# Design review: a helical minibinder against an Acetobacteraceae UPF0033 domain-containing protein

Target sequence, which may be one domain of the protein: MQDNRVPDTVMLDITGEKCPMTFVRTRLALDGLLPGGLLAVHLRGAEPHKNVTQSVRALGHLILADQAELDGTFVLTIQKKLVAPPSA

Starting binder, 79 residues: SNPYEEEARELRQLIRINERGMRNTKRDIPDVERKRAAGEGDGAEIEREHRDLLRRFRDMQKAHRQLRRKLAAAEAMIQ

A model of the two together, with the target as the first chain:
């Protein structure tokens, strides 16, 4: 009942997706966050991991954690950049 | 400068990517449905593949609508 960590990170499971839809889904999820908001992305495979990592950084967001799992999946924890988009 | 022009360009690229994904998935669905109907292969695996393809296609359609709305909004800010 008192888990203060649960509500602050948005979870996105794209282990069933293929590139380039993995990036499209991640971009849309990040667009929905407030500046400083957290997104955890669950990915499968080295190619989606590389592509999403590179794309997120190119958009100016921070990767706070990058955890490889034993099953060939990855969890990236991303913080949306603190500077609001120009349209805000 | 006009940051909405940059955003619109990026959104058009994402839309093209999404549309290609939708075409590819739409092409694959009839093949899996044919295998289901014919009883080819492992039935549980074919059912899972069919569910996954339909889910991915539905997700792509949703993303497509979202991207088009975002593009229209960005283009309005350019004018």
């Amino acid at each position: 009942m008192q888990d203060n960590r649960v509500p602050d990170t948005v979870m996105l499971d794209i282990t069933g997706e293929k590139c380039p839809m993995t990036f499209v889904r991640t971009r849309l999820a990040l667009d929905g966050l407030l500046p400083g908001g957290l997104l955890a992305v669950h990915l499968r495979g080295a190619e989606p991991h590389k592509n999403v990592t590179q794309s997120v950084r190119a958009l100016g967001h921070l990767i706070l954690a990058d955890q490889a799992e034993l099953d060939g999946t990855f969890v990236l924890t991303i913080q949306k950049k603190l500077v609001a988009p120009p349209s805000a | 400068s006009n940051p909405y022009e940059e955003e619109a360009r990026e959104l058009r690229q994402l839309i093209r990517i999404n549309e290609r994904g939708m075409r590819n998935t739409k092409r694959d669905i009839p093949d899996v449905e044919r295998k289901r109907a014919a009883g080819e292969g492992d039935g549980a695996e074919i059912e899972r593949e069919h569910r996954d393809l339909l889910r991915r296609f539905r997700d792509m359609q949703k993303a497509h609508r979202q991207l088009r709305r975002k593009l229209a909004a960005a283009e309005a800010m350019i004018q």

The site on the target has a hydrophobic center, formed by the helical residues Pro20, Met21, Phe23, Val24 and Leu28. Around it lie the charged Arg25, Arg27 and Asp31, and a loop comprising Gly16, Glu17, Lys18 and Cys19. Every structure and effect described here is predicted by computer, not measured.

The binder approaches with two helices. Helix 1 meets target Pro20, Met21, Phe23, Val24 and Arg27, while helix 2 runs from the target's loop past Met21 and Arg25 to Leu28 and Asp31. Each design is made from, and compared with, the best one so far, called the parent sequence.

## A63S

Binder Ala63, on helix 2, only grazes target Met21, Val24 and Leu28. Changing it to serine is expected to help, and A63S enters the parent sequence. Ser63 stays in light contact with target Met21 and Leu28 and shows no new hydrogen bond, so the contacts do not explain the gain.

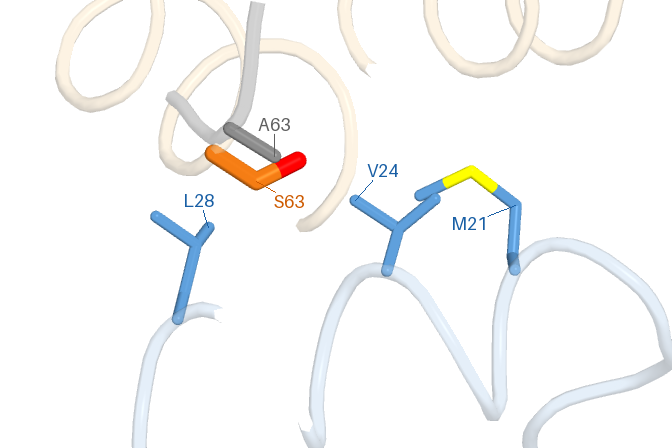
A63S beside target Met21, Val24 and Leu28, with the old side chain gray, the new one orange and target residues blue. These views use one predicted model apiece and draw its polar contacts as dashes; the discussion ignores those that don't recur across predictions.

## M60V and Q66V

Valine replaces both binder Met60, which rests against target Met21, and Gln66, which rests against target Leu28. The pair is computed to be strongly unfavorable and is dropped. Val60 still meets Met21, but Val66 hardly reaches Leu28. Valine's short, β-branched side chain suits helices poorly, which may matter at either position.

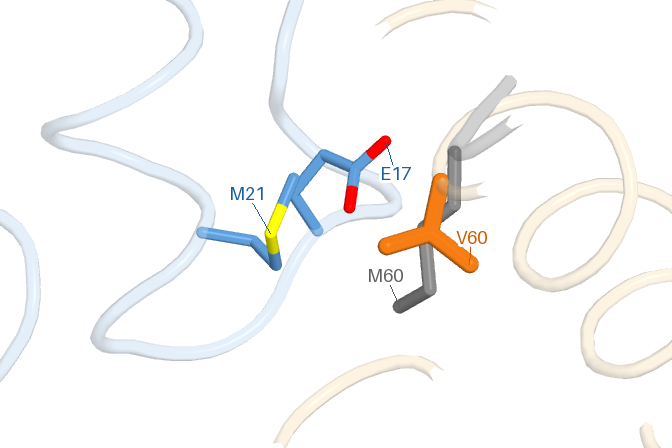
M60V with target Glu17 and Met21.

## L67M

Binder Leu67, which lies against target Leu28, becomes methionine. This is expected to hurt badly, so leucine stays. Met67 reaches both target Val24 and Leu28, but binder Asp59 loses its salt bridge to target Arg25, and binder Lys70 its packing against target Asp31. The longer side chain may shift how helix 2 sits.

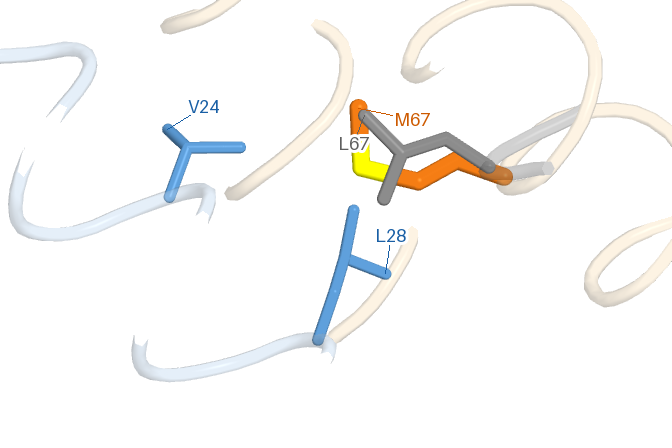
L67M with target Val24 and Leu28.

## L14W and N18F

On helix 1, binder Leu14 contacts target Phe23 and Arg27, and Asn18 contacts target Met21. Making both aromatic is computed to be highly unfavorable, and neither edit is kept. The binder can no longer be placed reliably on the target. Crowding is a plausible cause, though this design cannot say which ring is responsible.

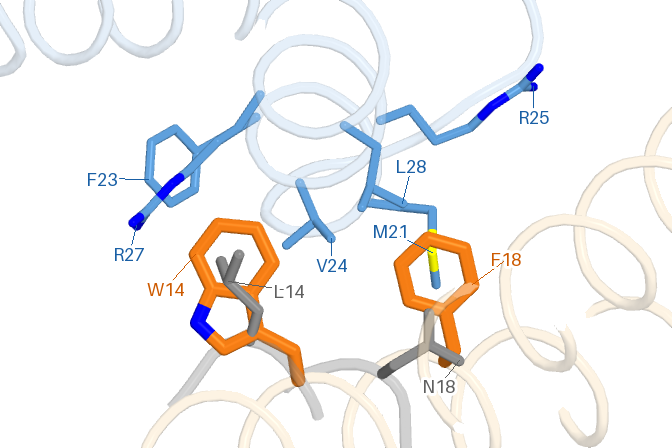
L14W and N18F with target Met21, Phe23, Val24, Arg25, Arg27 and Leu28.

## Q66I and L67H

Binder Gln66 and Leu67, which share target Leu28 as a partner, become isoleucine and histidine. Together the edits are expected to hurt severely, and the parent sequence stands. No dependable binding arrangement emerges. A polar histidine may cover Leu28 poorly, but the isoleucine could also contribute.

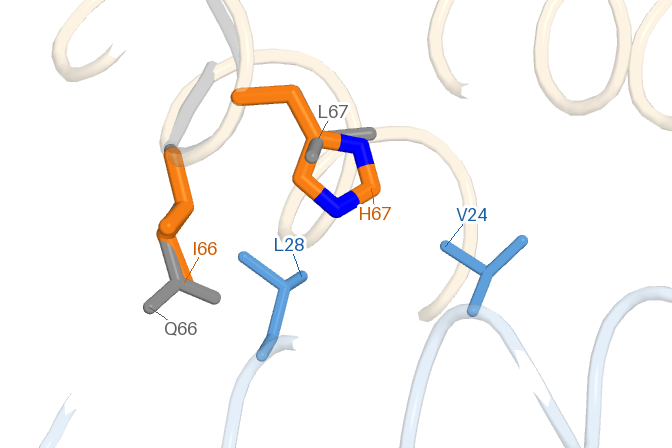
Q66I and L67H laid onto the parent sequence's pose, with target Val24 and Leu28.

## L67Q

Here binder Leu67, next to target Leu28, is changed alone to glutamine. The edit is computed to be very unfavorable and is discarded. The modelled complex is too uncertain to supply contacts. With methionine also faring poorly, the position seems to need leucine's shape as well as its hydrophobicity.

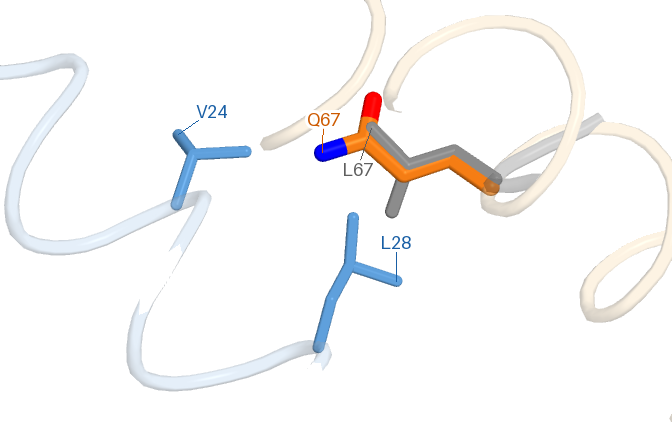
L67Q overlaid on the parent sequence's pose, with target Val24 and Leu28.

## R56E

Binder Arg56, on helix 2, holds its positive charge close to that of target Lys18. Reversing the charge is expected to hurt, and arginine remains. Glu56 forms no salt bridge with Lys18 and only brushes target Gly16, while binder Leu14 gains contact with target Val24. Arginine's reach toward the loop may be worth more than relief from repulsion.

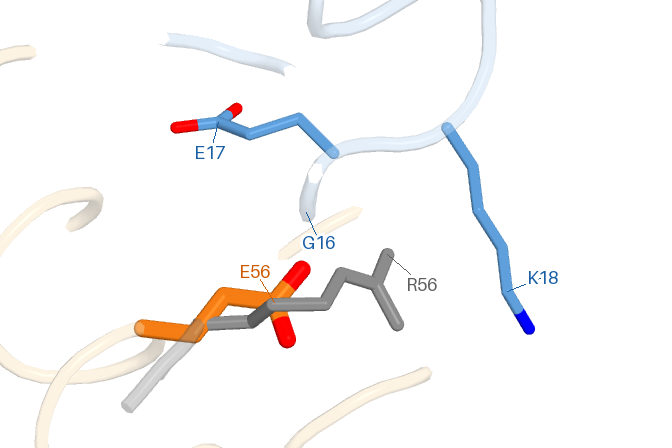
R56E with target Gly16, Glu17 and Lys18.

## M60Y and L67M

This design puts tyrosine in place of binder Met60, which touches target Met21, and methionine in place of Leu67, which touches target Leu28. The combination is computed to be strongly unfavorable and is set aside. Tyr60 keeps the Met21 contact and hydrogen-bonds to target Glu17, while Met67 again spans target Val24 and Leu28. L67M alone could account for the loss, so tyrosine's own effect is unknown.

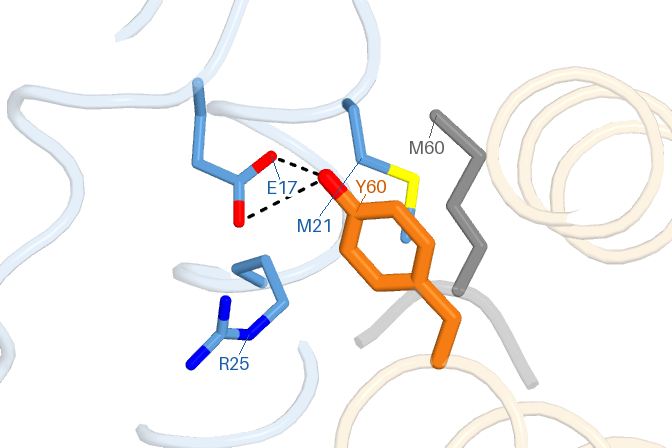
M60Y with target Glu17, Met21 and Arg25.

## G21F and M60A

Binder Gly21, on helix 1, has no consistent target contact and becomes phenylalanine, while Met60, on helix 2 against target Met21, becomes alanine. The pair is expected to help, and both edits join the parent sequence.

Binder Phe21 now lies against target Met21, which Ala60 only skims, and binder Ile17 loses its contact with target Val24. The job of covering Met21 appears to pass from one helix to the other, with alanine perhaps making room for the ring. Neither edit can be credited alone.

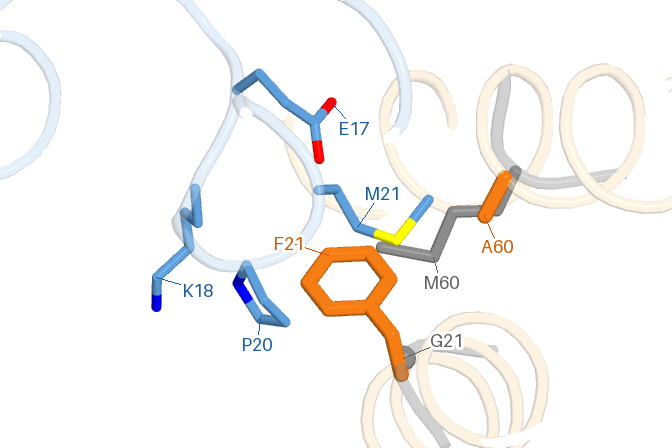
G21F and M60A with target Glu17, Lys18, Pro20 and Met21.

## N18F

Binder Asn18, another partner of target Met21, now becomes phenylalanine on its own. The computed effect is heavily unfavorable, so asparagine is retained. The binder's placement becomes uncertain, as it does when N18F accompanies L14W. A hydrophobic neighbor does not guarantee space for a ring, and this one probably does not fit.

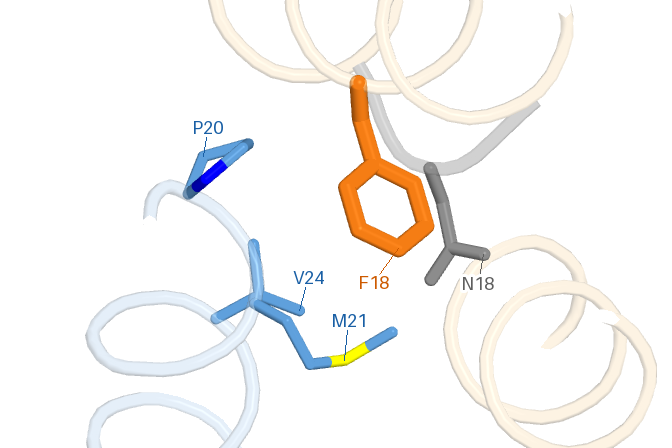
N18F with target Pro20, Met21 and Val24.

## F21Y

A hydroxyl is added to binder Phe21, the ring covering target Met21. This is expected to make little difference, and phenylalanine stays. Tyr21 preserves the packing and hydrogen-bonds to target Glu17, but binder Arg56 loses a hydrogen bond to the backbone of target Gly16. The gain and loss may cancel.

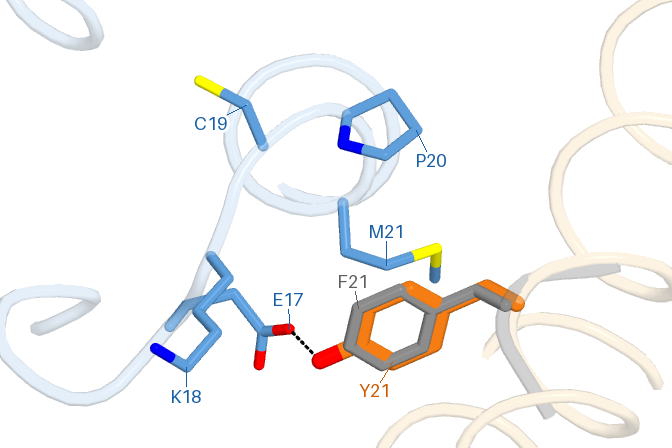
F21Y with target Glu17, Lys18, Cys19, Pro20 and Met21.

## D59R

Binder Asp59, on helix 2, leans on target Arg25 and forms a salt bridge with it, but also sits near the negative target Glu17. Arginine here is computed to be about neutral and is not adopted. Arg59 has no salt bridge and puts positive charge near Arg25, apparently exchanging one repulsion for another.

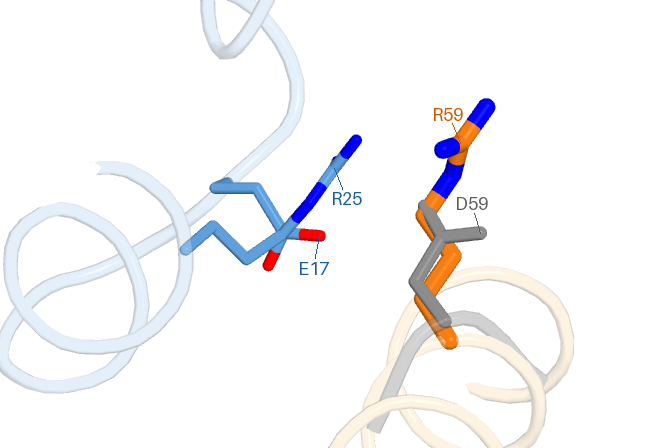
D59R with target Glu17 and Arg25.

## R55T and R56T

Binder Arg55 and Arg56 both hydrogen-bond to the backbone of target Gly16, and Arg56 also lies along target Lys18. Replacing both with threonine is expected to hurt, so the arginines stay. Neither threonine holds a target contact, probably for lack of reach. Binder Asp59 also loses its salt bridge to target Arg25, and binder Glu7 comes near the like-charged target Asp31.

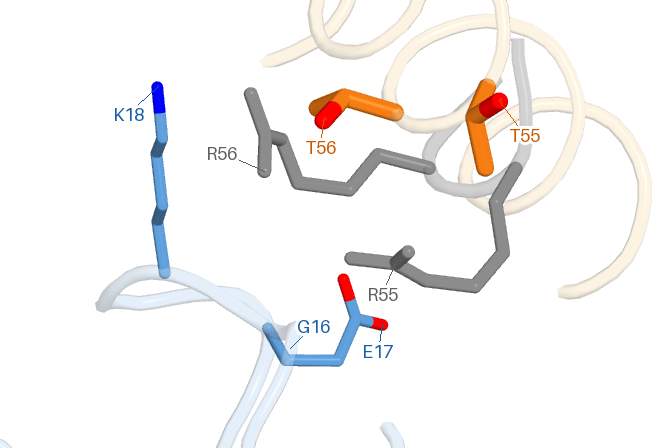
R55T and R56T with target Gly16, Glu17 and Lys18.

## A60V

Binder Ala60, in faint contact with target Met21, grows to valine. The edit is computed to be sharply unfavorable and is rejected. Contacts actually increase, as Val60 presses on Met21 and binder Phe21 reaches target Lys18, so they do not explain the loss. Both designs containing Val60 fare badly, suggesting that β-branching fits this helical position poorly.

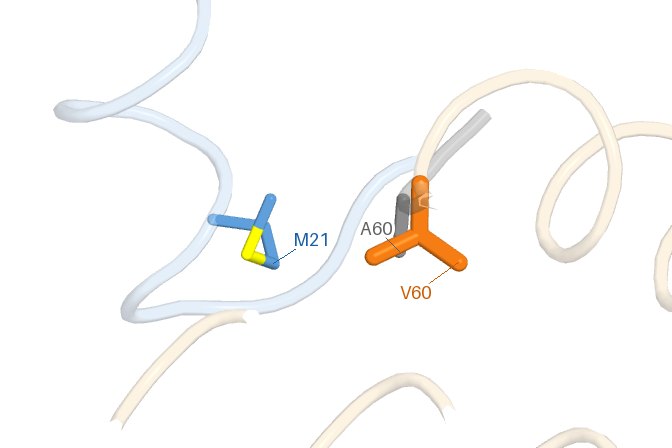
A60V with target Met21.

## I17A and R56Q

Alanine replaces binder Ile17, which touches target Pro20, and glutamine replaces Arg56, which engages target Gly16 and Lys18. No appreciable change is expected, and the parent sequence is kept. Ala17 still meets Pro20, while Gln56 keeps the Gly16 backbone bond and sheds both packing and repulsion at Lys18. The surviving contacts may be the important ones, although opposing effects could also cancel.

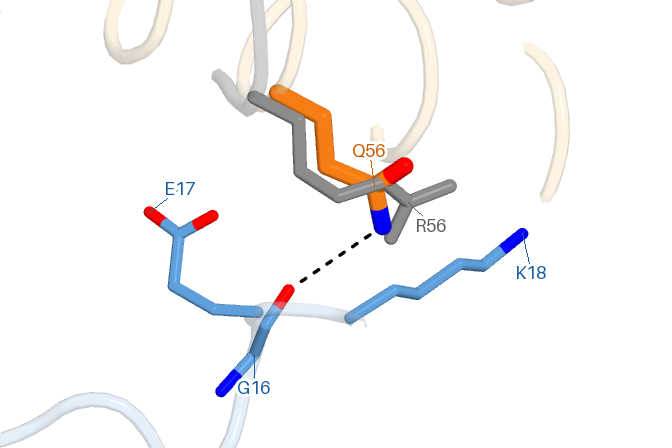
R56Q with target Gly16, Glu17 and Lys18.

## E10Y

Binder Glu10, on helix 1, forms a salt bridge with target Arg27. Tyrosine in its place is expected to hurt and is not carried forward. The ring lies against Arg27, but that packing seems a poor substitute for the charge pair.

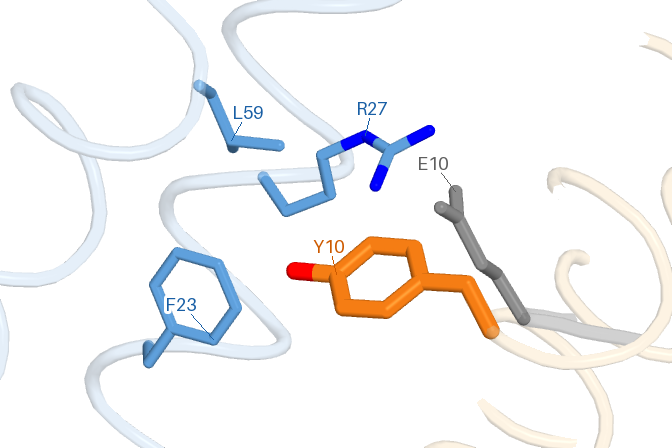
E10Y with target Phe23, Arg27 and Leu59.

## L14Y and S63M

Binder Leu14, against target Phe23 and Arg27, becomes tyrosine. Binder Ser63, which skims target Met21, Val24, Arg25 and Leu28, becomes methionine. The design is computed to be strongly unfavorable, and both edits are dropped.

Tyr14 adds contact with target Val24 and a hydrogen bond to target Ser55, and Met63 presses against the residues that serine only skims. Binder Phe21 and Ala60 gain packing with target Pro20 and Met21, respectively. Binder Arg55 gains a salt bridge to target Glu17, while Asp59 loses its own to target Arg25. Such widespread changes suggest that the added bulk forces a less suitable fit.

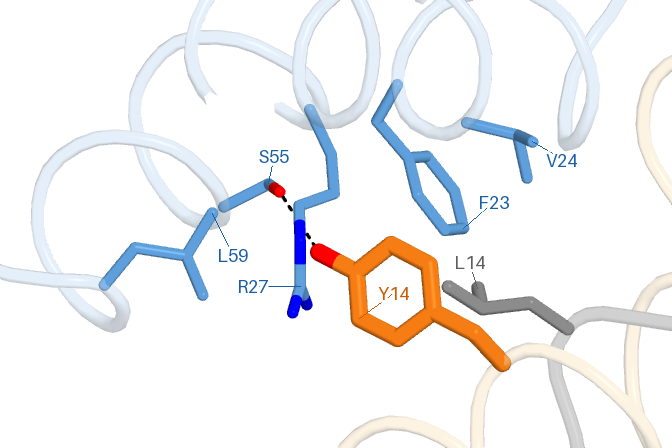
L14Y with target Phe23, Val24, Arg27, Ser55 and Leu59.

## D59N

Binder Asp59, paired with target Arg25 but close to target Glu17, becomes neutral asparagine. This is computed to be favorable, and D59N joins the parent sequence. Asn59 gives up the salt bridge and hydrogen-bonds to Glu17. Between oppositely charged target residues, an amide probably avoids the repulsion that aspartate and arginine each encounter.

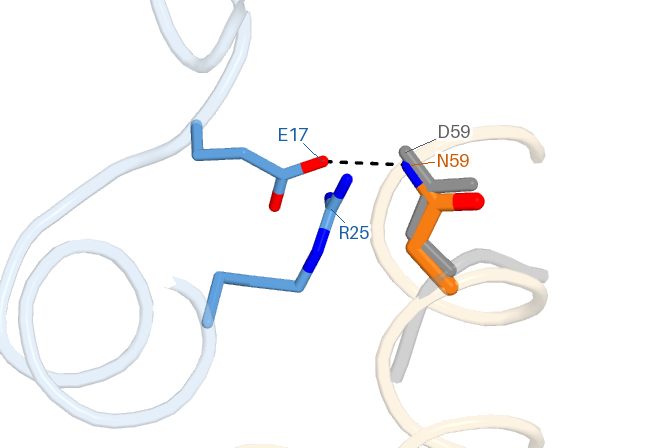
D59N with target Glu17 and Arg25.

## D31E

The binder's own Asp31, on helix 1, has no lasting contact with the target. Lengthening it to glutamate is expected to have essentially no effect, and aspartate stays. Glu31 finds no partner either, as would suit a position outside the interface.

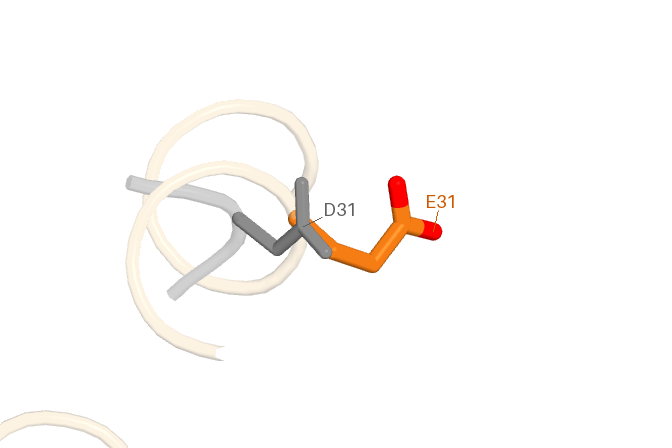
D31E on the binder, with no target residue near enough to draw.

## The design with G21F, D59N, M60A and A63S

The best design overall is: SNPYEEEARELRQLIRINERFMRNTKRDIPDVERKRAAGEGDGAEIEREHRDLLRRFRNAQKSHRQLRRKLAAAEAMIQ

Relative to the starting binder, its four edits together are computed to be strongly favorable, and its interface is predicted with confidence.

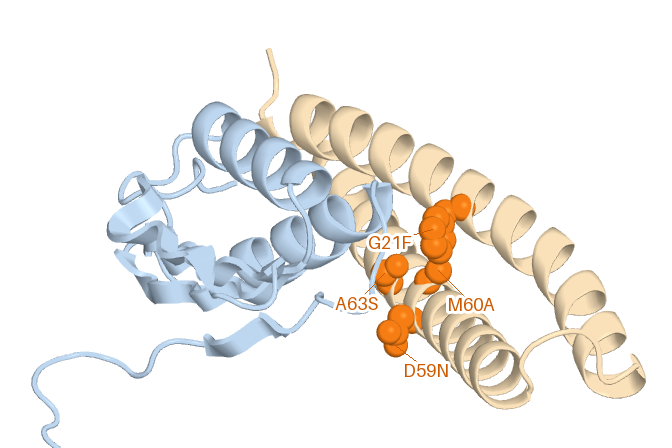
The final complex, with the target pale blue, the binder pale orange and the side chains that differ from the start as orange spheres.

## What this target wants from a binder

At the hydrophobic center, the predictions favor side chains of closely matched size. Binder Leu14 covers target Phe23 and Arg27, and Leu67 covers target Leu28 alongside Gln66 and Lys70. Target Met21 is best served by binder Asn18 and an aromatic residue at position 21, paired with alanine at 60 and a small serine at 63. Binder position 17, over target Pro20, appears more forgiving, though alanine is tested there only with R56Q.

At the edges, the predictions favor an acid at binder position 10 for target Arg27, and a neutral amide at 59 for target Glu17. Long hydrogen-bond donors at binder positions 55 and 56 suit the backbone of target Gly16. Binder Lys70 pairs with target Asp31, but no edit tests its importance.

The changes to avoid in the binder, by these predictions, are replacing Leu67, placing phenylalanine at 18, valine at 60 or glutamate at 56, and shortening both loop-facing arginines to threonine. Bulky residues at 14 and 63 and β-branched ones at 66 are also suspect, although they appear only in paired edits. Several designs that add contacts are expected to hurt badly, so fit seems to count for more here than the amount of contact.